Mutating an antibody Fv against a bacterial transcriptional regulator

The target was a transcriptional regulator from Eubacteriales, or possibly one domain of it. The site combined helical residues with neighbouring loops, offering charged, polar and hydrophobic side chains.

Target sequence: MYLKRLRELREDHDLKQTDIAKLLGIHQPVYSRYERGYQNIPLEHLVKLADFYQVSLDYIFERTEEK

Starting Fv: VH: EVQLVESGGGLMRPGGSLKLSCAASGFTLDKYQISWVRQTPEKRLEWVAYINLGDDYPYYADTEKGRFTISRDNAKNTLYLQLSSLKIEDTAMYYCVRPEKPKKTVFYWGQGTSVTVSS VL: DIKMTQSPSSMYASLGERVTFTCKASQDIIKLVSWFQQRPGKSPKTLIYRAKKLLDGVPSRFSGSGSGQDYSLTISSLEYEDMGVYFCLQGFEQLPTFGGGTKLELK

Predicted starting complex, target first:
Amino acid sequence: MYLKRLRELREDHDLKQTDIAKLLGIHQPVYSRYERGYQNIPLEHLVKLADFYQVSLDYIFERTEEK
Amino acid sequence: EVQLVESGGGLMRPGGSLKLSCAASGFTLDKYQISWVRQTPEKRLEWVAYINLGDDYPYYADTEKGRFTISRDNAKNTLYLQLSSLKIEDTAMYYCVRPEKPKKTVFYWGQGTSVTVSS
Amino acid sequence: DIKMTQSPSSMYASLGERVTFTCKASQDIIKLVSWFQQRPGKSPKTLIYRAKKLLDGVPSRFSGSGSGQDYSLTISSLEYEDMGVYFCLQGFEQLPTFGGGTKLELK
Repeated sequence: MYLKRLRELREDHDLKQTDIAKLLGIHQPVYSRYERGYQNIPLEHLVKLADFYQVSLDYIFERTEEK
Repeated sequence: EVQLVESGGGLMRPGGSLKLSCAASGFTLDKYQISWVRQTPEKRLEWVAYINLGDDYPYYADTEKGRFTISRDNAKNTLYLQLSSLKIEDTAMYYCVRPEKPKKTVFYWGQGTSVTVSS
Repeated sequence: DIKMTQSPSSMYASLGERVTFTCKASQDIIKLVSWFQQRPGKSPKTLIYRAKKLLDGVPSRFSGSGSGQDYSLTISSLEYEDMGVYFCLQGFEQLPTFGGGTKLELK
């Protein structure tokens, strides 16, 4: 599943993929696969990113425009 | 206008209990991750507890060791902090803080309510 | 958890001086640091977000810099209203931690 808002949120925060990988405690190539849609992101990481970016999961899934 | 007004502080003896309130206006509490932060007499700032948006799940700093309970009353748009088994080191100014979305560590601060624990 | 170290605990400066506050994190926090000012008798106020982003209404004499573990806040020309205590805060962990603060006093 491709979640385009993960890249948008990261770039809006001026963060590199290596920074997000560090935040999640994973290797950068693993995060790169999540962000590009080649591998589904685990729910625990997705929840952590929602908390970090201060947005709902519904926003990340493009089910709302309301952050 | 966003406002946070803390109340319920006072002078207590060790072992006592106290319930702090934070009345919010200008926004709906359940849309934000709302926190209690305290400032000791030495001016150190310490995170005490927060309640997550949407699910009311509480998070506590390790230092309180289960003595404090955070809760929210959405009908009154009010956040609470129940302090129990008070110790002298709990003496502080207690602030209610709300993030400025999407900025996790930019806050609106209340004016604080003072808690003094002494023998 | 991540320790934020601020030193010295106090400093003296004259009006018009350039003042720099420093904060060291115990690990790389990827610029996830905020700076707060607390004037005497007032609640803390955020000045800087994400190491260098100046909040609306904060005077342009304030600036932030740093990366990795080392961060700083600078006042280019000190004004009387700038007296108070300055704190850093890491936003890397779910539960943030504050530095111990640096008190700024007139000479």

Heavy- and light-chain residues carry the prefixes H: and L:, target residues carry none, and numbering runs sequentially along each chain. All structures and binding outcomes here were predicted by computer, not measured. Each candidate was built from the incumbent, the best design so far, and compared with it.

The first candidate, H:L53Q, changed a CDR-H2 leucine that had no steady target contact. Predicted binding was essentially unchanged, and the incumbent stayed. The glutamine only grazed Gln54, Val55, Ser56 and Lys67, probably too lightly to matter.

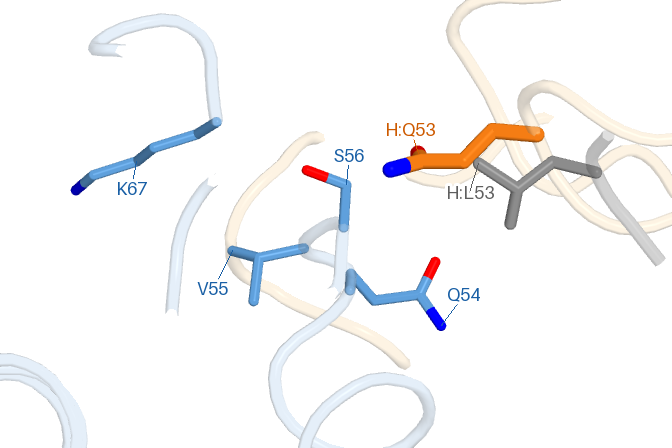
H:L53Q near Gln54, Val55, Ser56 and Lys67, with the old side chain gray, the new one orange and target residues blue. In every panel, a dashed line is a polar contact in that particular model; the description keeps to bonds found in a majority of the models.

In L:R50Q + L:E93G, the arginine had hydrogen-bonded to the His13 backbone and rested against His13 and Leu15, while the glutamate had no steady contact. This was a better predicted binder and became the incumbent. L:Gln50 bonded to the backbones of His13 and Asp14, and L:Gly93 made no contact. Elsewhere, H:Gln33 and H:Tyr50 gained hydrogen bonds to Asp51. A compact amide may have suited the exposed backbone, though the two mutations were not separated.

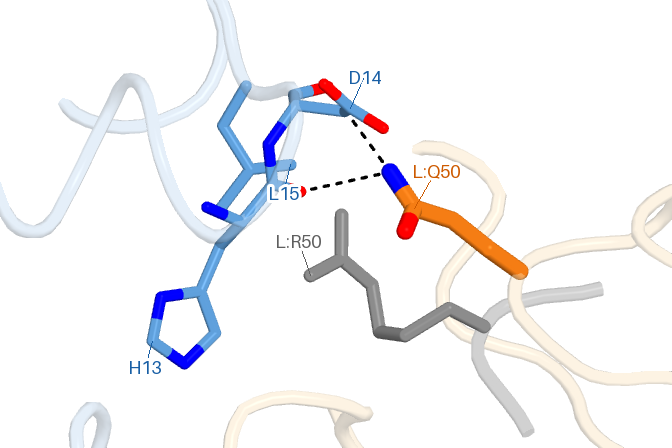
L:R50Q beside His13, Asp14 and Leu15.

H:Y50P + L:F92E replaced the tyrosine bonded to Asp51 and a phenylalanine lying against Lys22 and Leu23. The result, a far poorer predicted binder, was discarded. It could not be placed reliably on the target. Proline lacks the tyrosine's hydroxyl, and glutamate is ill suited to covering a leucine, so either could have been responsible.

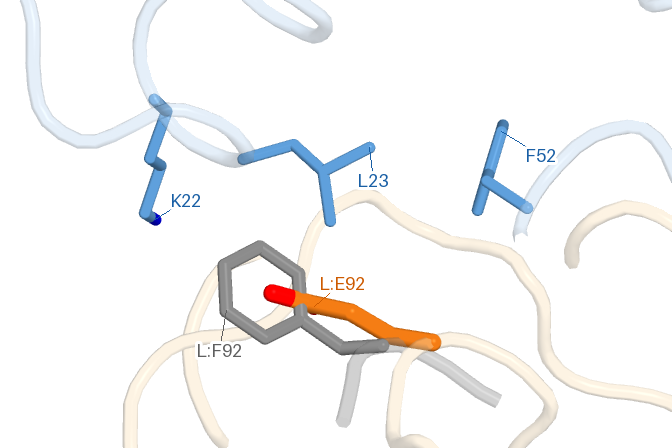
L:F92E with Lys22, Leu23 and Phe52.

H:L53I altered a leucine that, in the current incumbent, leaned on Gln54 and Val55. It proved a comparable predicted binder and was not kept. Isoleucine touched the same residues, suggesting that side-chain branching mattered little here.

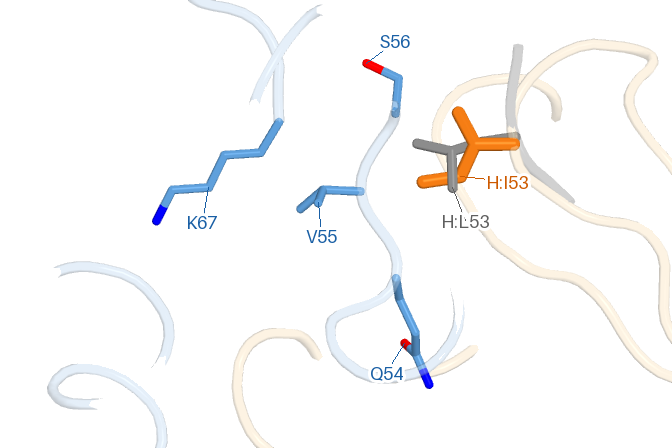
H:L53I near Gln54, Val55, Ser56 and Lys67.

H:Y50S changed only the tyrosine that touched and hydrogen-bonded to Asp51. Alone, it made a far poorer predicted binder, with no dependable pose, and was dropped. Serine retains a hydroxyl but is much shorter, so the ring's reach and bulk were probably needed, which would also fit the proline result.

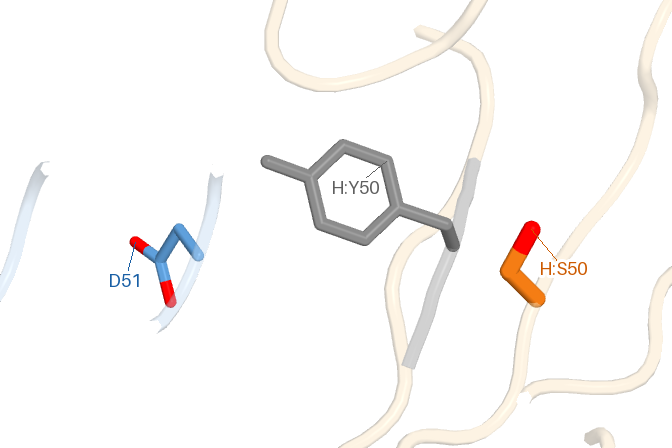
H:Y50S and Asp51.

L:L32W enlarged a CDR-L1 leucine that sat against Phe52. The candidate was a poorer predicted binder and was set aside. Tryptophan reached His13 and Leu15 as well as Phe52, but H:Gln33 and H:Tyr50 lost their bonds to Asp51, while H:Asn52 gained one. The larger ring may have shifted the heavy chain's fit.

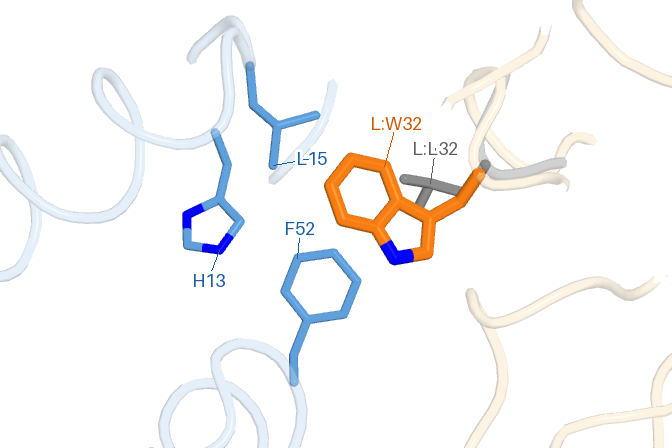
L:L32W among His13, Leu15 and Phe52.

Next came H:L53Q + H:G54D + H:K104L. The leucine had touched Gln54 and Val55, the glycine had no steady contact, and the lysine had lain against Phe52 and bonded to its backbone. A better predicted binder resulted, and all three mutations were carried forward. H:Leu104 nestled against His13 and Phe52, whereas H:Gln53 and H:Asp54 only brushed the target around Ser56. H:Asn52 replaced H:Gln33 in bonding to Asp51, and a salt bridge from H:Lys31 to Glu66 disappeared. Leucine plausibly suited the two rings better than a charged side chain, but its contribution was not isolated.

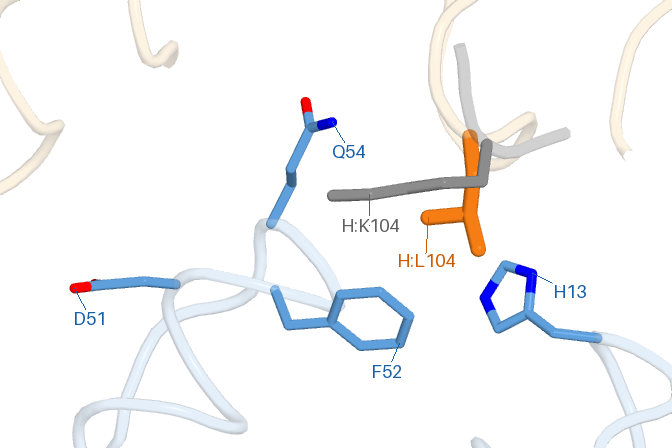
H:K104L with His13, Asp51, Phe52 and Gln54.

H:K31W + L:L32D + L:F92I replaced a lysine skimming Glu66, the leucine against Phe52, and the phenylalanine against Lys22 and Leu23. This far poorer predicted binder was rejected. No trustworthy complex emerged. Putting a charge beside Phe52 and removing a ring from Leu23 were both plausible causes.

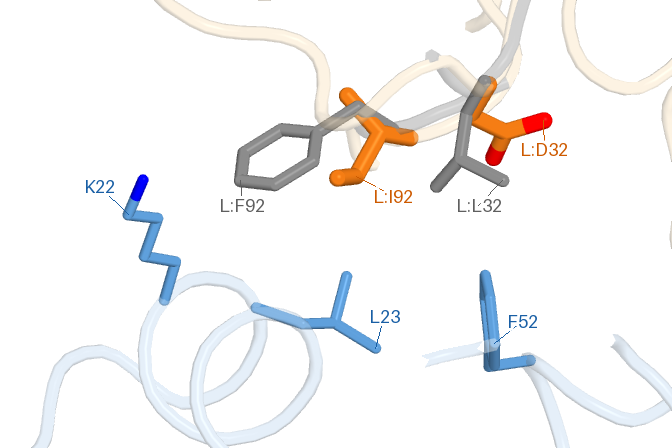
L:F92I and L:L32D laid onto the incumbent's pose, with Lys22, Leu23 and Phe52.

H:P99R changed a CDR-H3 proline that rested on Gln54. The candidate took over as a better predicted binder. Arginine kept that contact and added hydrogen bonds to Gln54 and the Phe52 backbone, although H:Lys101 lost its bond to the Gln54 backbone. The long side chain's hydrogen-bond donors, which proline lacks, probably explained the gain.

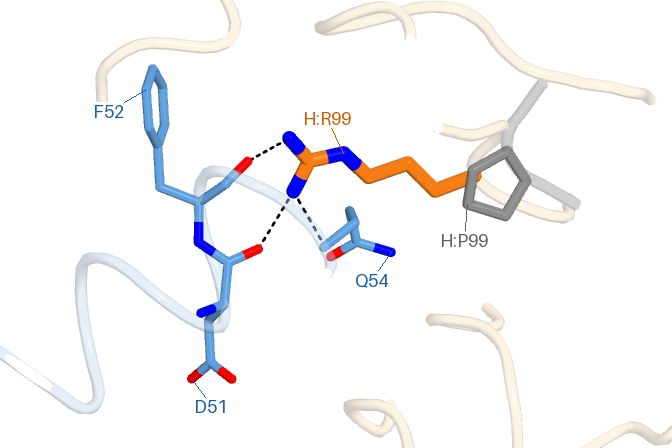
H:P99R beside Asp51, Phe52 and Gln54.

H:N52Q lengthened an asparagine that by then only just reached Asp51. The candidate was neither a better nor a poorer predicted binder, so asparagine remained. Glutamine lay against Asp51 and hydrogen-bonded to it, showing that an added bond need not improve a prediction.

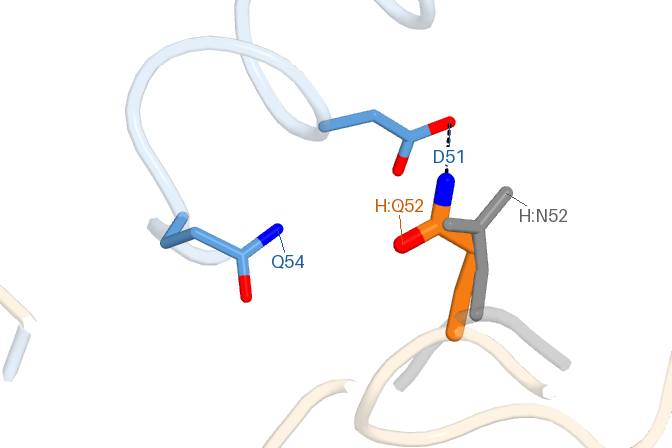
H:N52Q near Asp51 and Gln54.

In H:P102A + H:L104I + L:F92L, the proline had grazed His13, the leucine had touched His13 and Phe52, and the phenylalanine had covered Lys22 and Leu23. The combination was a much poorer predicted binder and went no further. Both heavy-chain replacements kept their contacts, but L:Leu92 reached only Leu23. Losing Lys22 may have been costly, as may loosening CDR-H3 by removing a proline. New bonds to the Gln54 and Lys67 backbones did not compensate.

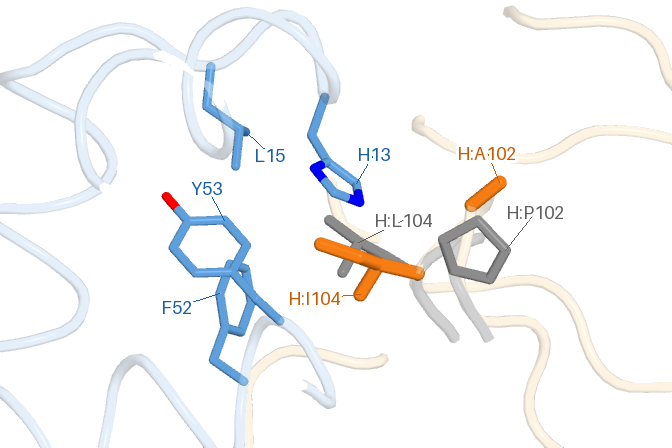
H:L104I and H:P102A with His13, Leu15, Phe52 and Tyr53.

H:Q53Y + L:F92L altered the glutamine skimming Gln54, Val55 and Ser56, along with the phenylalanine over Lys22 and Leu23. The incumbent survived, for this was a far poorer predicted binder whose placement was uncertain. Suspicion again fell on the loss of L:Phe92, although the bulky tyrosine could also have interfered.

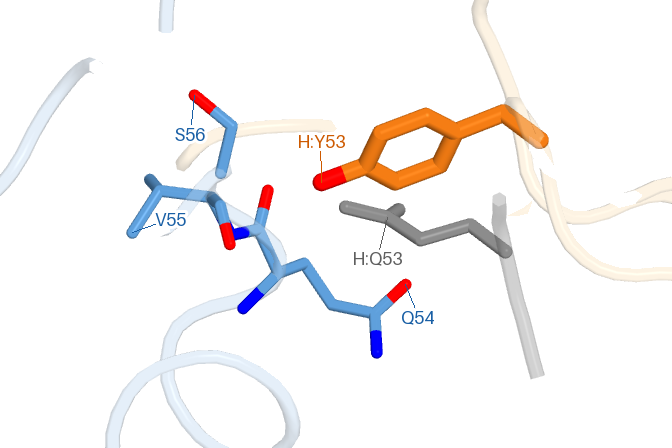
H:Q53Y near Gln54, Val55 and Ser56.

H:T105F + L:L95I changed two residues with no steady target contact. Together they gave a better predicted binder, the new incumbent. H:Phe105 settled against Phe52, while L:Ile95 stayed clear of the target. Aromatic packing was the likelier explanation, but an indirect effect of the isoleucine could not be excluded.

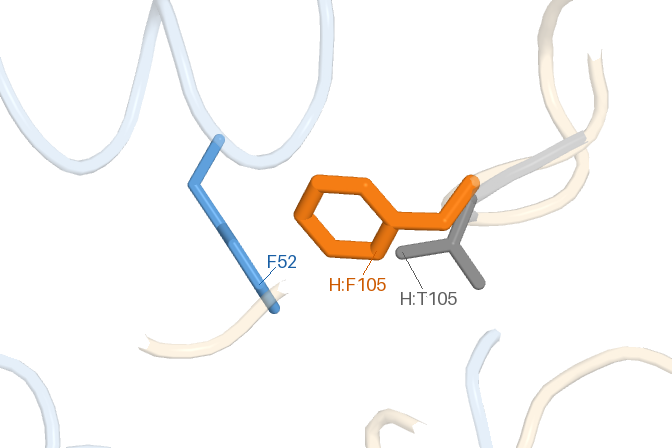
H:T105F beside Phe52.

H:P102V + L:I30V + L:Q50Y replaced a proline whose backbone bonded to His13, an isoleucine touching Asp19 and Lys22, and the glutamine bonded to the His13 backbone. It was a much poorer predicted binder and was not adopted. H:Val102 kept the backbone bond, but L:Val30 lost Lys22, and L:Tyr50 lay against Asp14 and Leu15, bonding to the Asp14 backbone instead. H:Arg99 also lost its bond to Gln54. Several small disruptions may have added up.

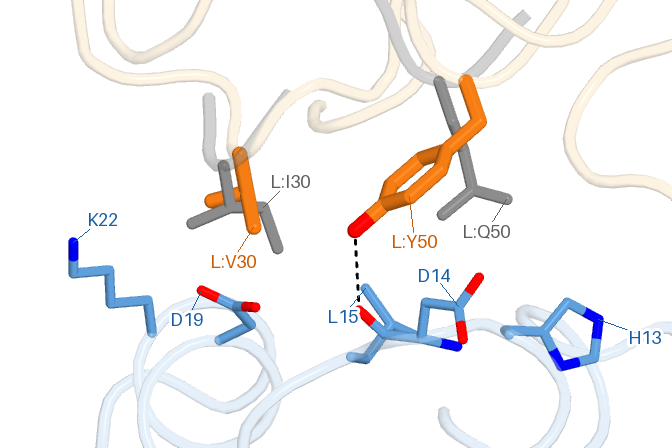
L:Q50Y and L:I30V with His13, Asp14, Leu15, Asp19 and Lys22.

H:K103D + L:D28N + L:F92I changed a lysine at the edge of Gln54, an aspartate salt-bridged to Lys22, and the phenylalanine against Lys22 and Leu23. Another far poorer predicted binder resulted, and the incumbent held. No convincing pose was found, perhaps because Lys22 had lost both a complementary charge and an aromatic neighbour.

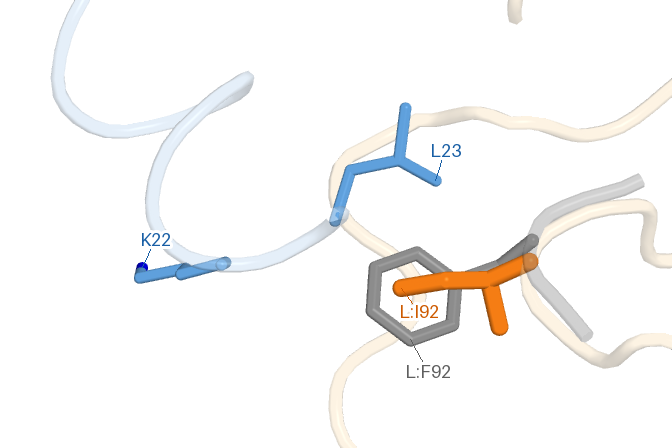
L:F92I laid onto the incumbent's pose, with Lys22 and Leu23.

The best design therefore carried H:L53Q + H:G54D + H:P99R + H:K104L + H:T105F + L:R50Q + L:E93G + L:L95I. It was a far better predicted binder than the starting Fv, with a confidently modelled interface.

Final Fv: VH: EVQLVESGGGLMRPGGSLKLSCAASGFTLDKYQISWVRQTPEKRLEWVAYINQDDDYPYYADTEKGRFTISRDNAKNTLYLQLSSLKIEDTAMYYCVRREKPKLFVFYWGQGTSVTVSS VL: DIKMTQSPSSMYASLGERVTFTCKASQDIIKLVSWFQQRPGKSPKTLIYQAKKLLDGVPSRFSGSGSGQDYSLTISSLEYEDMGVYFCLQGFGQIPTFGGGTKLELK

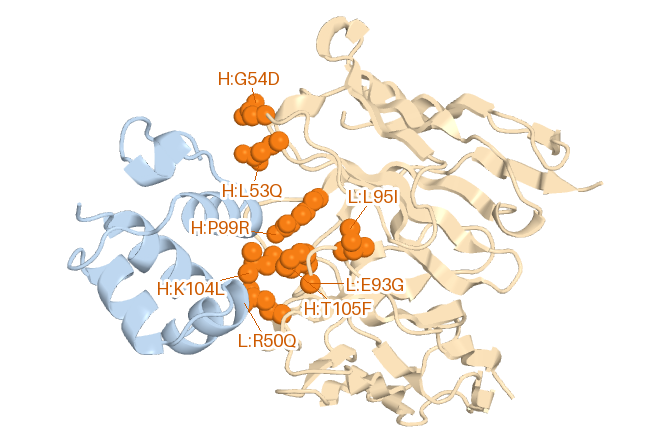
The whole final complex, with the target pale blue, the binder pale orange and side chains that differ from the start as orange spheres.

The predictions favored a hydrophobic cluster around Phe52, formed by L:Leu32, H:Leu104 and H:Phe105, with polar partners around it. These were H:Arg99 for Gln54 and the Phe52 backbone, L:Gln50 for the His13 backbone, and an amide at H:52 for Asp51. They also favored keeping tyrosine at H:50, although it was not among the final model's main contacts. The salt bridges from L:Asp28 to Lys22 and L:Lys53 to Asp14 persisted, as did L:Ile30 against Asp19 and Lys22.

The predictions argued against enlarging L:32 to tryptophan or shortening H:50. They also pointed to keeping L:Phe92 over Lys22 and Leu23: every candidate lacking it was a far poorer predicted binder, though each carried other mutations too.